Substitutions in a nanobody against a bacterial AP2 domain protein

The target is a bacterial AP2 domain protein: MGNEGGIKMTKKALERKLNELSIDKRAYDLNGGLPNETYCIEESNGKWYTYYSERGKRTSFNSFETEEEACQYFLDWLKYIFHI

The starting nanobody, numbered sequentially rather than by an antibody scheme, is: EVQLVESGGGVVQPGGSLRLSCAASGFSIRYVPMYWYRQAAGIERELIASISGNSVTKYVDSVKGRFTISRDNSENTMYLQMNSLRAEDTGLYYCARSPGFIYRGRKVTPDDMDYWGQGTLVTVSS

Folding the sequences together gives this model.
């Protein structure tokens, strides 16, 4: 829960980190919704959510009070999925 | 809709080889971690090998050097090449998938899988 190198994990910073890790952009969607077979992060009404979207359903669903928590979780999750 | 179908099991002598296939339908295996488990009679399923969303592989110690997991994204199929088979390798072999997060270094368990195949039987006997 500390500061990791002084960089606040915003959605923009998350996008840059995912690009630097060469994770295929087709595998994730930073704007949420129900894209098929996609790892998603979504903001709605000040709360943040992560989930896997498949066949119109959300699974592996988590919620967060802050952008920083959600974006860090999402980054860690995708690093796990792609074994980085 | 999501379906995993294992094949390639059979009877083989100690020291022999088999290649198992796990054909996936209803999803692309490209971005989803995939797993091989085996189950001997009377015991719980055990993880033996995994392949990540970008094809990084891991093995348990008992199969390292003998088994190789791989995937062919164009055929949407995962494979397990099993060499130098031993009697203790006898069991029902399952493939499974999980897009979920296994946080903080916790070991993957069968409850983490969202879909399983039906299994293919491997018997190693003289």
């Amino acid at each position: 829960m500390g500061n990791e190198g002084g960089i606040k994990m915003t959605k923009k910073a998350l996008e840059r980190k995912l690009n630097e890790l060469s994770i295929d952009k087709r595998a994730y969607d930073l704007n949420g919704g129900l894209p098929n077979e996609t790892y998603c992060i979504e903001e709605s009404n000040g709360k943040w959510y992560t989930y896997y979207s498949e066949r119109g359903k959300r699974t592996s669903f988590n919620s967060f009070e802050t952008e920083e928590e959600a974006c860090q979780y999402f980054l860690d999750w995708l690093k796990y999925i792609f074994h980085i | 809709e999501v379906q995993l179908v294992e094949s390639g099991g059979g009877v083989v002598q100690p020291g022999g080889s088999l290649r198992l296939s796990c054909a996936a339908s209803g999803f692309s295996i490209r971005y989803v971690p995939m797993y091989w488990y085996r189950q001997a009679a009377g015991i719980e399923r055990e993880l033996i090998a995994s392949i990540s969303g970008n094809s990084v592989t891991k093995y348990v110690d008992s199969v390292k050097g003998r088994f190789t997991i791989s995937r062919d994204n164009s055929e949407n199929t995962m494979y397990l090449q099993m060499n130098s088979l031993r009697a203790e390798d006898t069991g029902l072999y399952y493939c499974a998938r999980s897009p979920g997060f296994i946080y903080r270094g916790r070991k993957v368990t069968p409850d983490d899988m969202d879909y399983w195949g039906q299994g293919t039987l491997v018997t190693v006997s003289s």

All structures and outcomes here come from computation, not from laboratory measurement.

The first candidate carries P99K in CDR3. In the starting design, our initial reference, P99 rests against target Y39 and Y52, and its backbone hydrogen-bonds to target W77. The predicted interaction loses much of its strength. No reliable pose emerges, perhaps because a long, charged lysine suits this aromatic patch poorly.

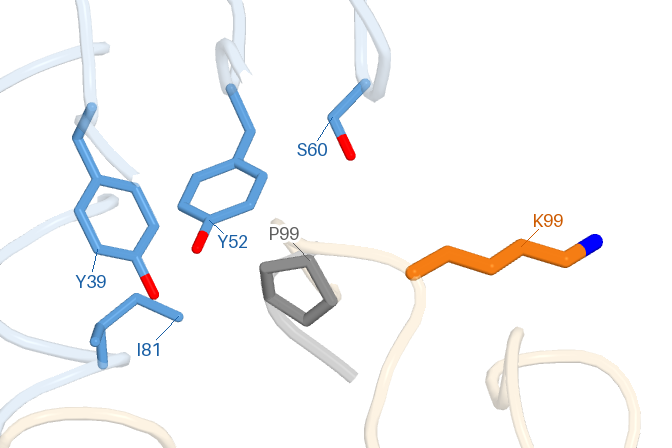
P99K overlaid on the reference pose near target Y39 and Y52, with the old side chain gray, the new one orange and target residues blue. The close-ups each come from a single predicted structure, whose polar contacts are dashed; only those that persist from model to model count as bonds in the text.

The next candidate combines G53K, I102L and Y115R. G53 in CDR2 shares a backbone hydrogen bond with target I81; in CDR3, I102 touches target Y80 and Y115 has no steady partner. Together the substitutions leave a far weaker predicted binder. The pose is uncertain, and no single change can be blamed.

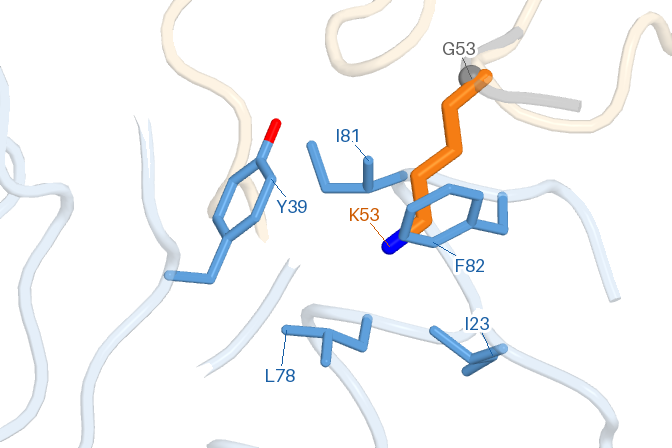
G53K overlaid on the reference pose near target I81 and F82.

P33F replaces a CDR1 proline that touches target I81. Against the reference, it likely loses on predicted binding. The phenylalanine reaches target Y80 as well, but binder K58 loses contact with target H83, suggesting that the bulky ring shifts the fit elsewhere.

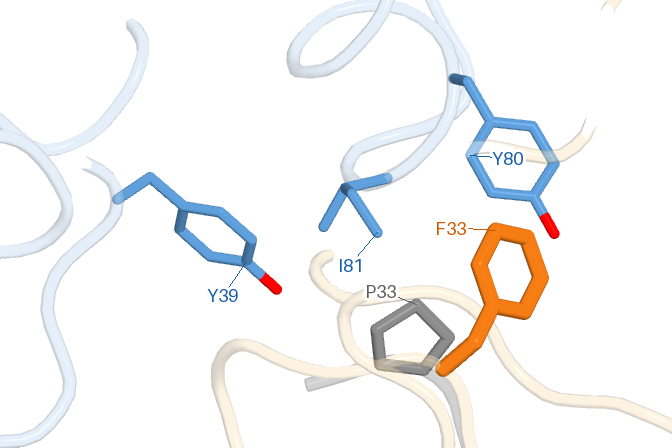
P33F beside target Y80 and I81.

N54I changes a CDR2 asparagine that lies against target F82 and hydrogen-bonds to its backbone. As I read the prediction, this is a large loss for binding. The nanobody cannot be placed confidently, and either the missing amide or isoleucine's branching near the backbone may be responsible.

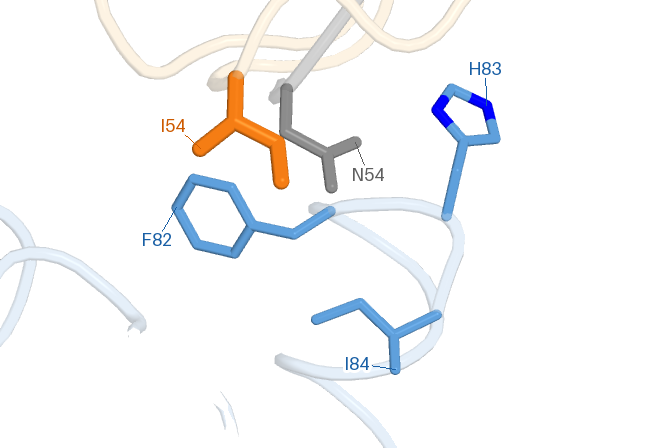
N54I beside target F82 and H83.

Y115Q alters a CDR3 tyrosine with no steady target contact. In the modelled complex, the variant binds less favorably than the reference. Glutamine has no steady partner either, so the contacts do not explain the result.

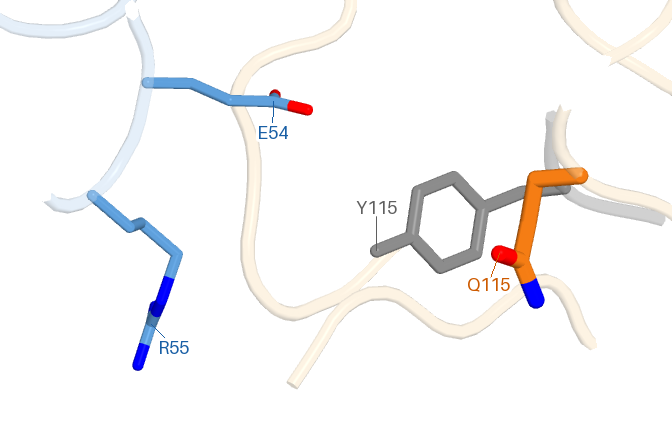
Y115Q near target E54 and R55.

R30G, G53T and F101Y come together. R30 in CDR1 sits near the like-charged target R26, G53 bonds to the backbone of target I81, and F101 in CDR3 nestles among target Y73, D76, W77 and Y80. The combination produces much looser predicted binding. Without a trustworthy pose, the cause stays open.

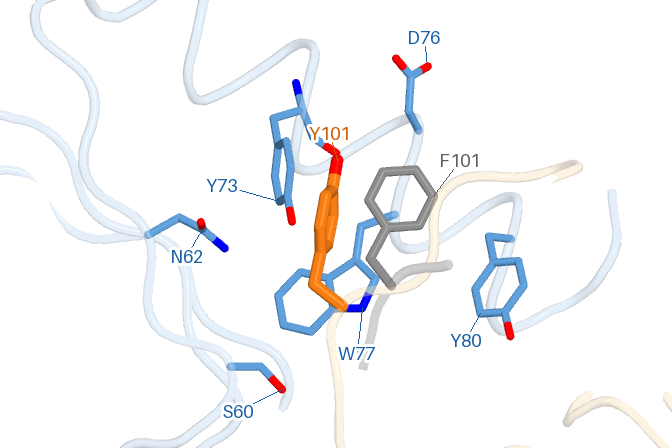
F101Y overlaid on the reference pose near target Y73, W77 and Y80.

R97H replaces the CDR3 arginine that forms a salt bridge with target E54. The computed interaction loses strength against the reference. The pose becomes uncertain, and histidine, shorter and mostly neutral, probably cannot maintain the charge pair.

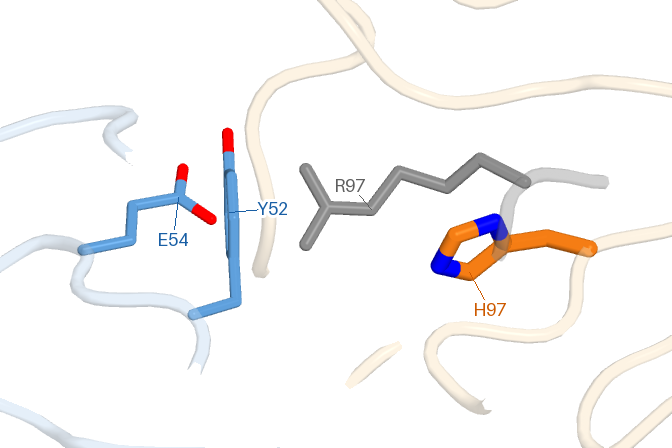
R97H near target Y52 and E54.

F27P changes a CDR1 phenylalanine that only grazes target E37 and E54. It leaves the nanobody a far stronger predicted binder and becomes the reference. Proline itself just brushes target E54 and R55, but binder V32 now meets target Y52, and binder Y103 meets target Y73. Proline restricts the backbone, so the benefit may come from a loop shape that seats other residues better.

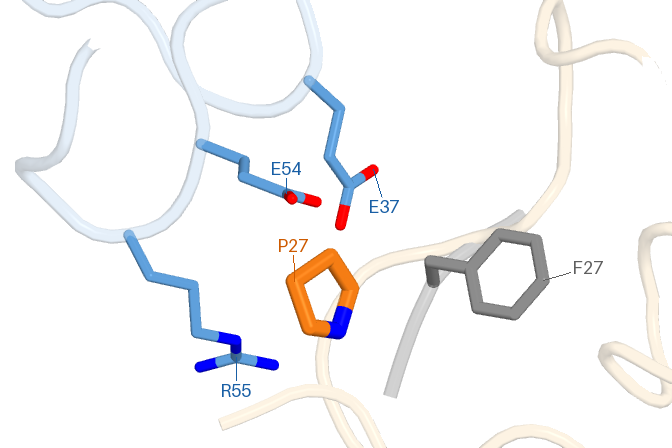
F27P near target E37, E54 and R55.

G53A adds a methyl group where CDR2 bonds to the backbone of target I81. It likely wins on modelled binding, and the reference now includes it. Alanine keeps the hydrogen bond and also presses against target I81 and F82, apparently filling a small hydrophobic gap.

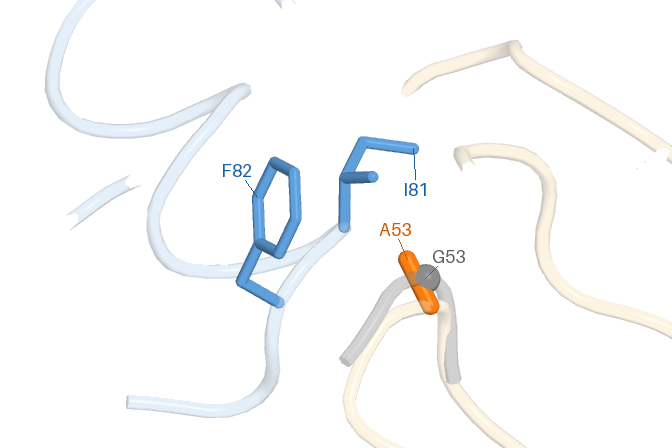
G53A beside target I81 and F82.

P99V replaces the CDR3 proline lying against target Y39 and Y52. I read the prediction as a loss for binding. Valine keeps target Y52 and the backbone bond to target W77 but loses target Y39, while binder V32 parts from target Y52. The reduced packing seems to outweigh any relief as binder D114 moves away from the like-charged target E54.

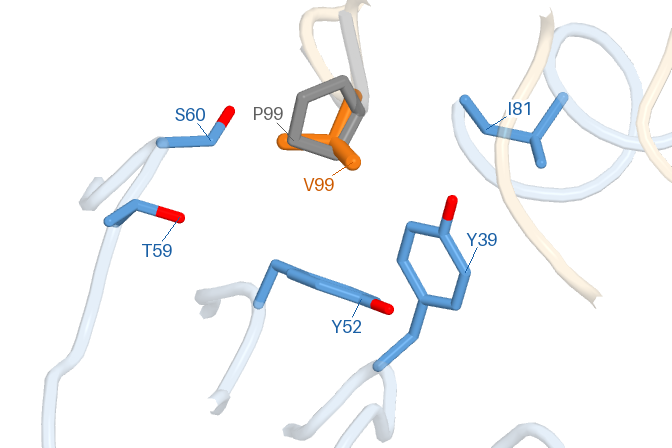
P99V beside target Y39 and Y52.

F101H changes the ring lodged among target Y73, D76, W77 and Y80. The modelled variant binds less favorably than the reference. Histidine retains only a faint contact with target Y73, suggesting that this helical surface needs a larger, less polar ring.

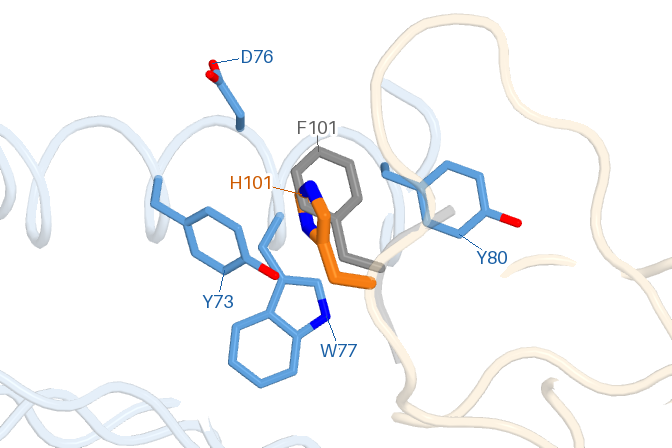
F101H near target Y73, D76, W77 and Y80.

The next candidate joins Y31F, P33I and P99V. Y31 in CDR1 hydrogen-bonds to target D24 and lies against target D24, R26, A27 and F82. P33 touches target I81, and P99 touches target Y39 and Y52. The set produces tighter predicted binding and becomes the reference.

F31 gives up the bond to target D24 but keeps the packing and a backbone bond to target Y39. I33 spans target Y80 and I81, and V99 holds all of proline's contacts. Elsewhere, binder V32, Y35 and K58 lose their links to target Y52, Y80 and H83, respectively. Since P99V alone was unfavorable, its companions probably offset it or change its fit, though neither can be credited individually.

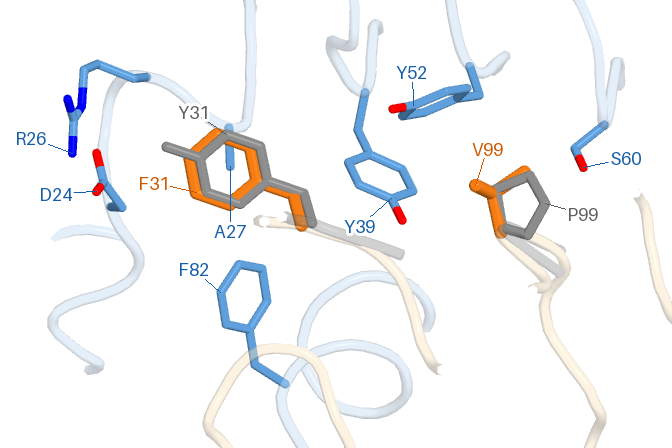
Y31F and P99V with target D24, Y39, Y52 and F82.

F101Y, now alone, adds a hydroxyl to the ring among target Y73, D76, W77 and Y80. The predicted interaction keeps about the same strength, so the reference stands. Tyrosine preserves those contacts, although binder P27 slips from target E54. Either six-membered ring appears to serve.

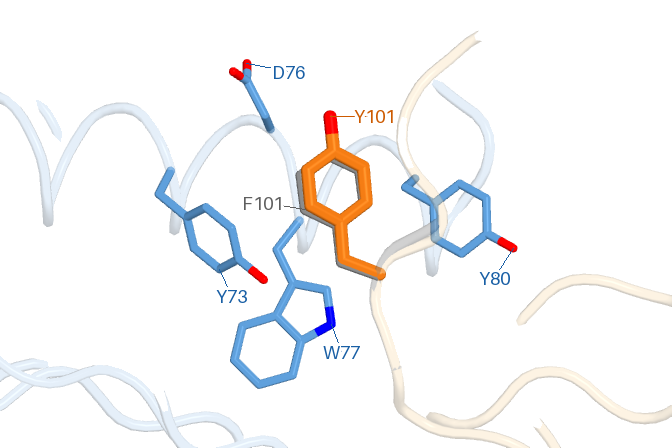
F101Y among target Y73, D76, W77 and Y80.

Y103F removes the hydroxyl from a CDR3 tyrosine resting on target Y73. It leaves a roughly equal predicted binder and is not kept. Phenylalanine only skims that residue, which suggests the contact contributes little.

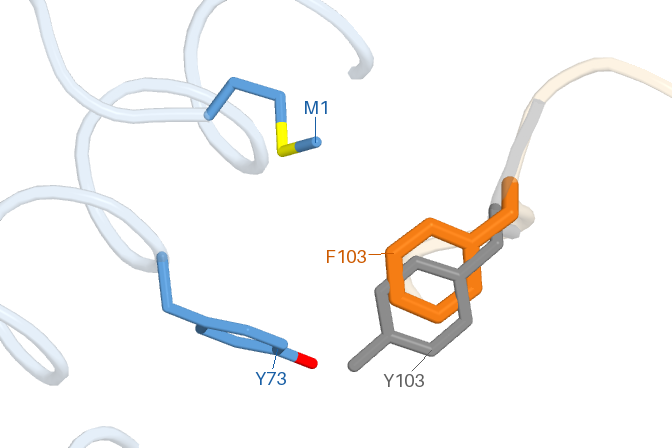
Y103F near target M1 and Y73.

F31Y, N54M and R97V are tested together. F31 sits against target D24, R26, A27 and F82, N54 now simply touches target F82, and R97 pairs with target E54. The candidate likely loses heavily on computed binding. Y31 regains its bond to target D24, M54 touches target F82 and I84, and V97 has no steady partner. Binder S52 gains target H83, while binder Y103 loses target Y73. The missing salt bridge is a plausible cause, in line with R97H, but it is not isolated here.

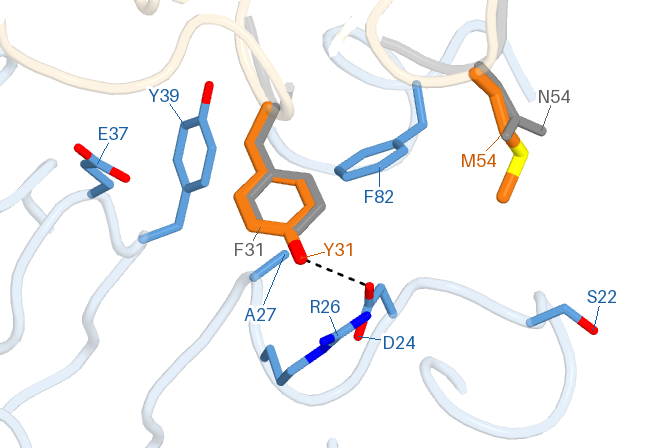
F31Y and N54M with target D24, R26, A27 and F82.

N54V replaces the asparagine beside target F82. To my eye, the prediction shows a loss for binding. Valine still touches that residue, so the contacts offer no explanation. Like isoleucine, it branches close to the backbone, which this loop may tolerate poorly.

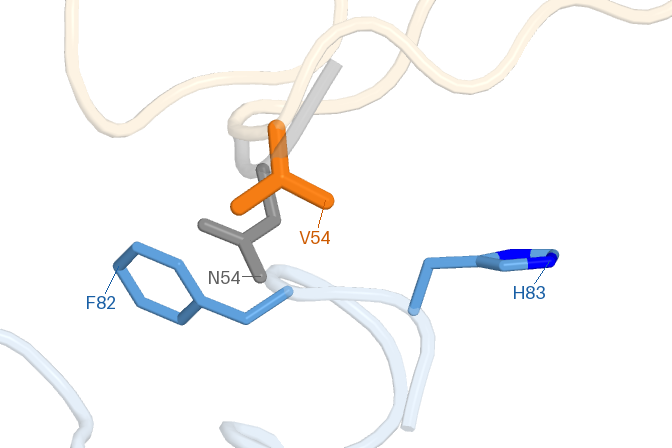
N54V beside target F82 and H83.

R30L, N54H and Y103S change residues that sit by target R26, F82 and Y73, respectively. Together they produce about equivalent predicted binding, and the reference stays. L30 removes the like-charge pairing but scarcely reaches target R26, H54 remains on target F82, and S103 loses steady contact. Binder S52 gains packing with target F82 and H83 and a hydrogen bond to the former's backbone. Gains and losses may cancel, or each may be small.

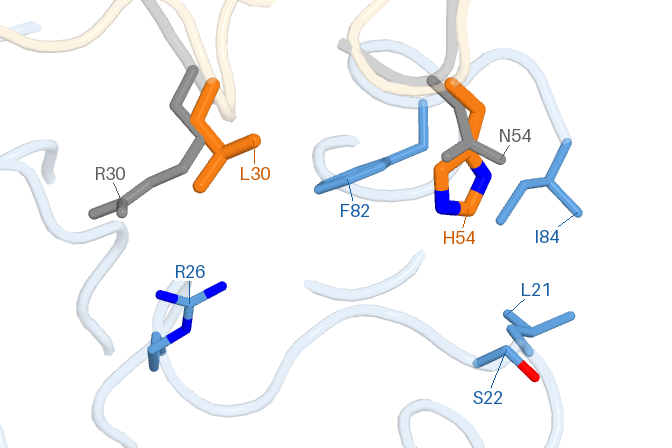
N54H and R30L near target R26, F82 and I84.

Y115F alters a tyrosine that now lightly brushes target E54. It likely ties on predicted binding and is not adopted. Phenylalanine makes the same faint contact, while binder Y103 loses target Y73. Given the loss with glutamine, the ring may matter more than the hydroxyl, perhaps by supporting CDR3.

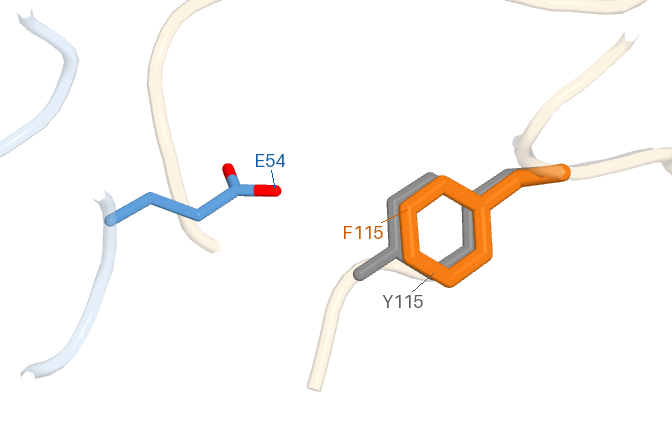
Y115F near target E54.

The best design carries F27P, Y31F, P33I, G53A and P99V. Its interface is confidently modelled, and it is predicted to bind far better than the start.

Its sequence is: EVQLVESGGGVVQPGGSLRLSCAASGPSIRFVIMYWYRQAAGIERELIASISANSVTKYVDSVKGRFTISRDNSENTMYLQMNSLRAEDTGLYYCARSVGFIYRGRKVTPDDMDYWGQGTLVTVSS

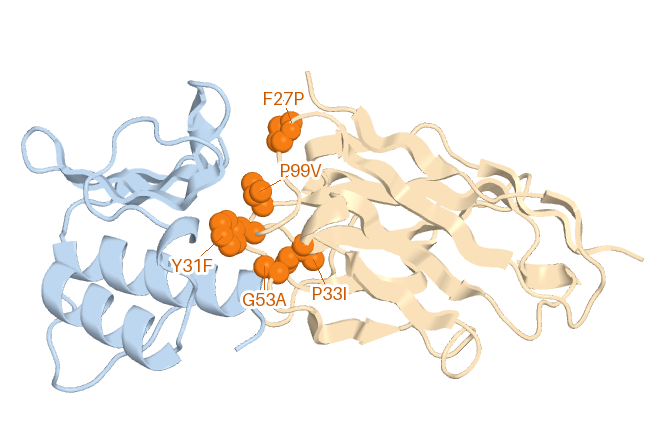
The final complex, with the target pale blue, the binder pale orange and side chains that differ from the start as orange spheres.

The predictions favor a binder that covers the target's aromatic and hydrophobic surface with closely fitting side chains. Binder position 101 suits phenylalanine or tyrosine against target Y73, W77 and Y80, and position 53 suits alanine beside target I81 and F82. Binder F31, I33 and V99 are favored as a set. Proline at binder position 27 appears to help through loop shape, while arginine at 97 supplies the salt bridge to target E54.

In the binder, the predictions argue against lysine at 99, histidine at 97 or 101, phenylalanine at 33, valine or isoleucine at 54, and glutamine in place of the ring at 115. They also disfavor valine at 99 without the accompanying CDR1 substitutions.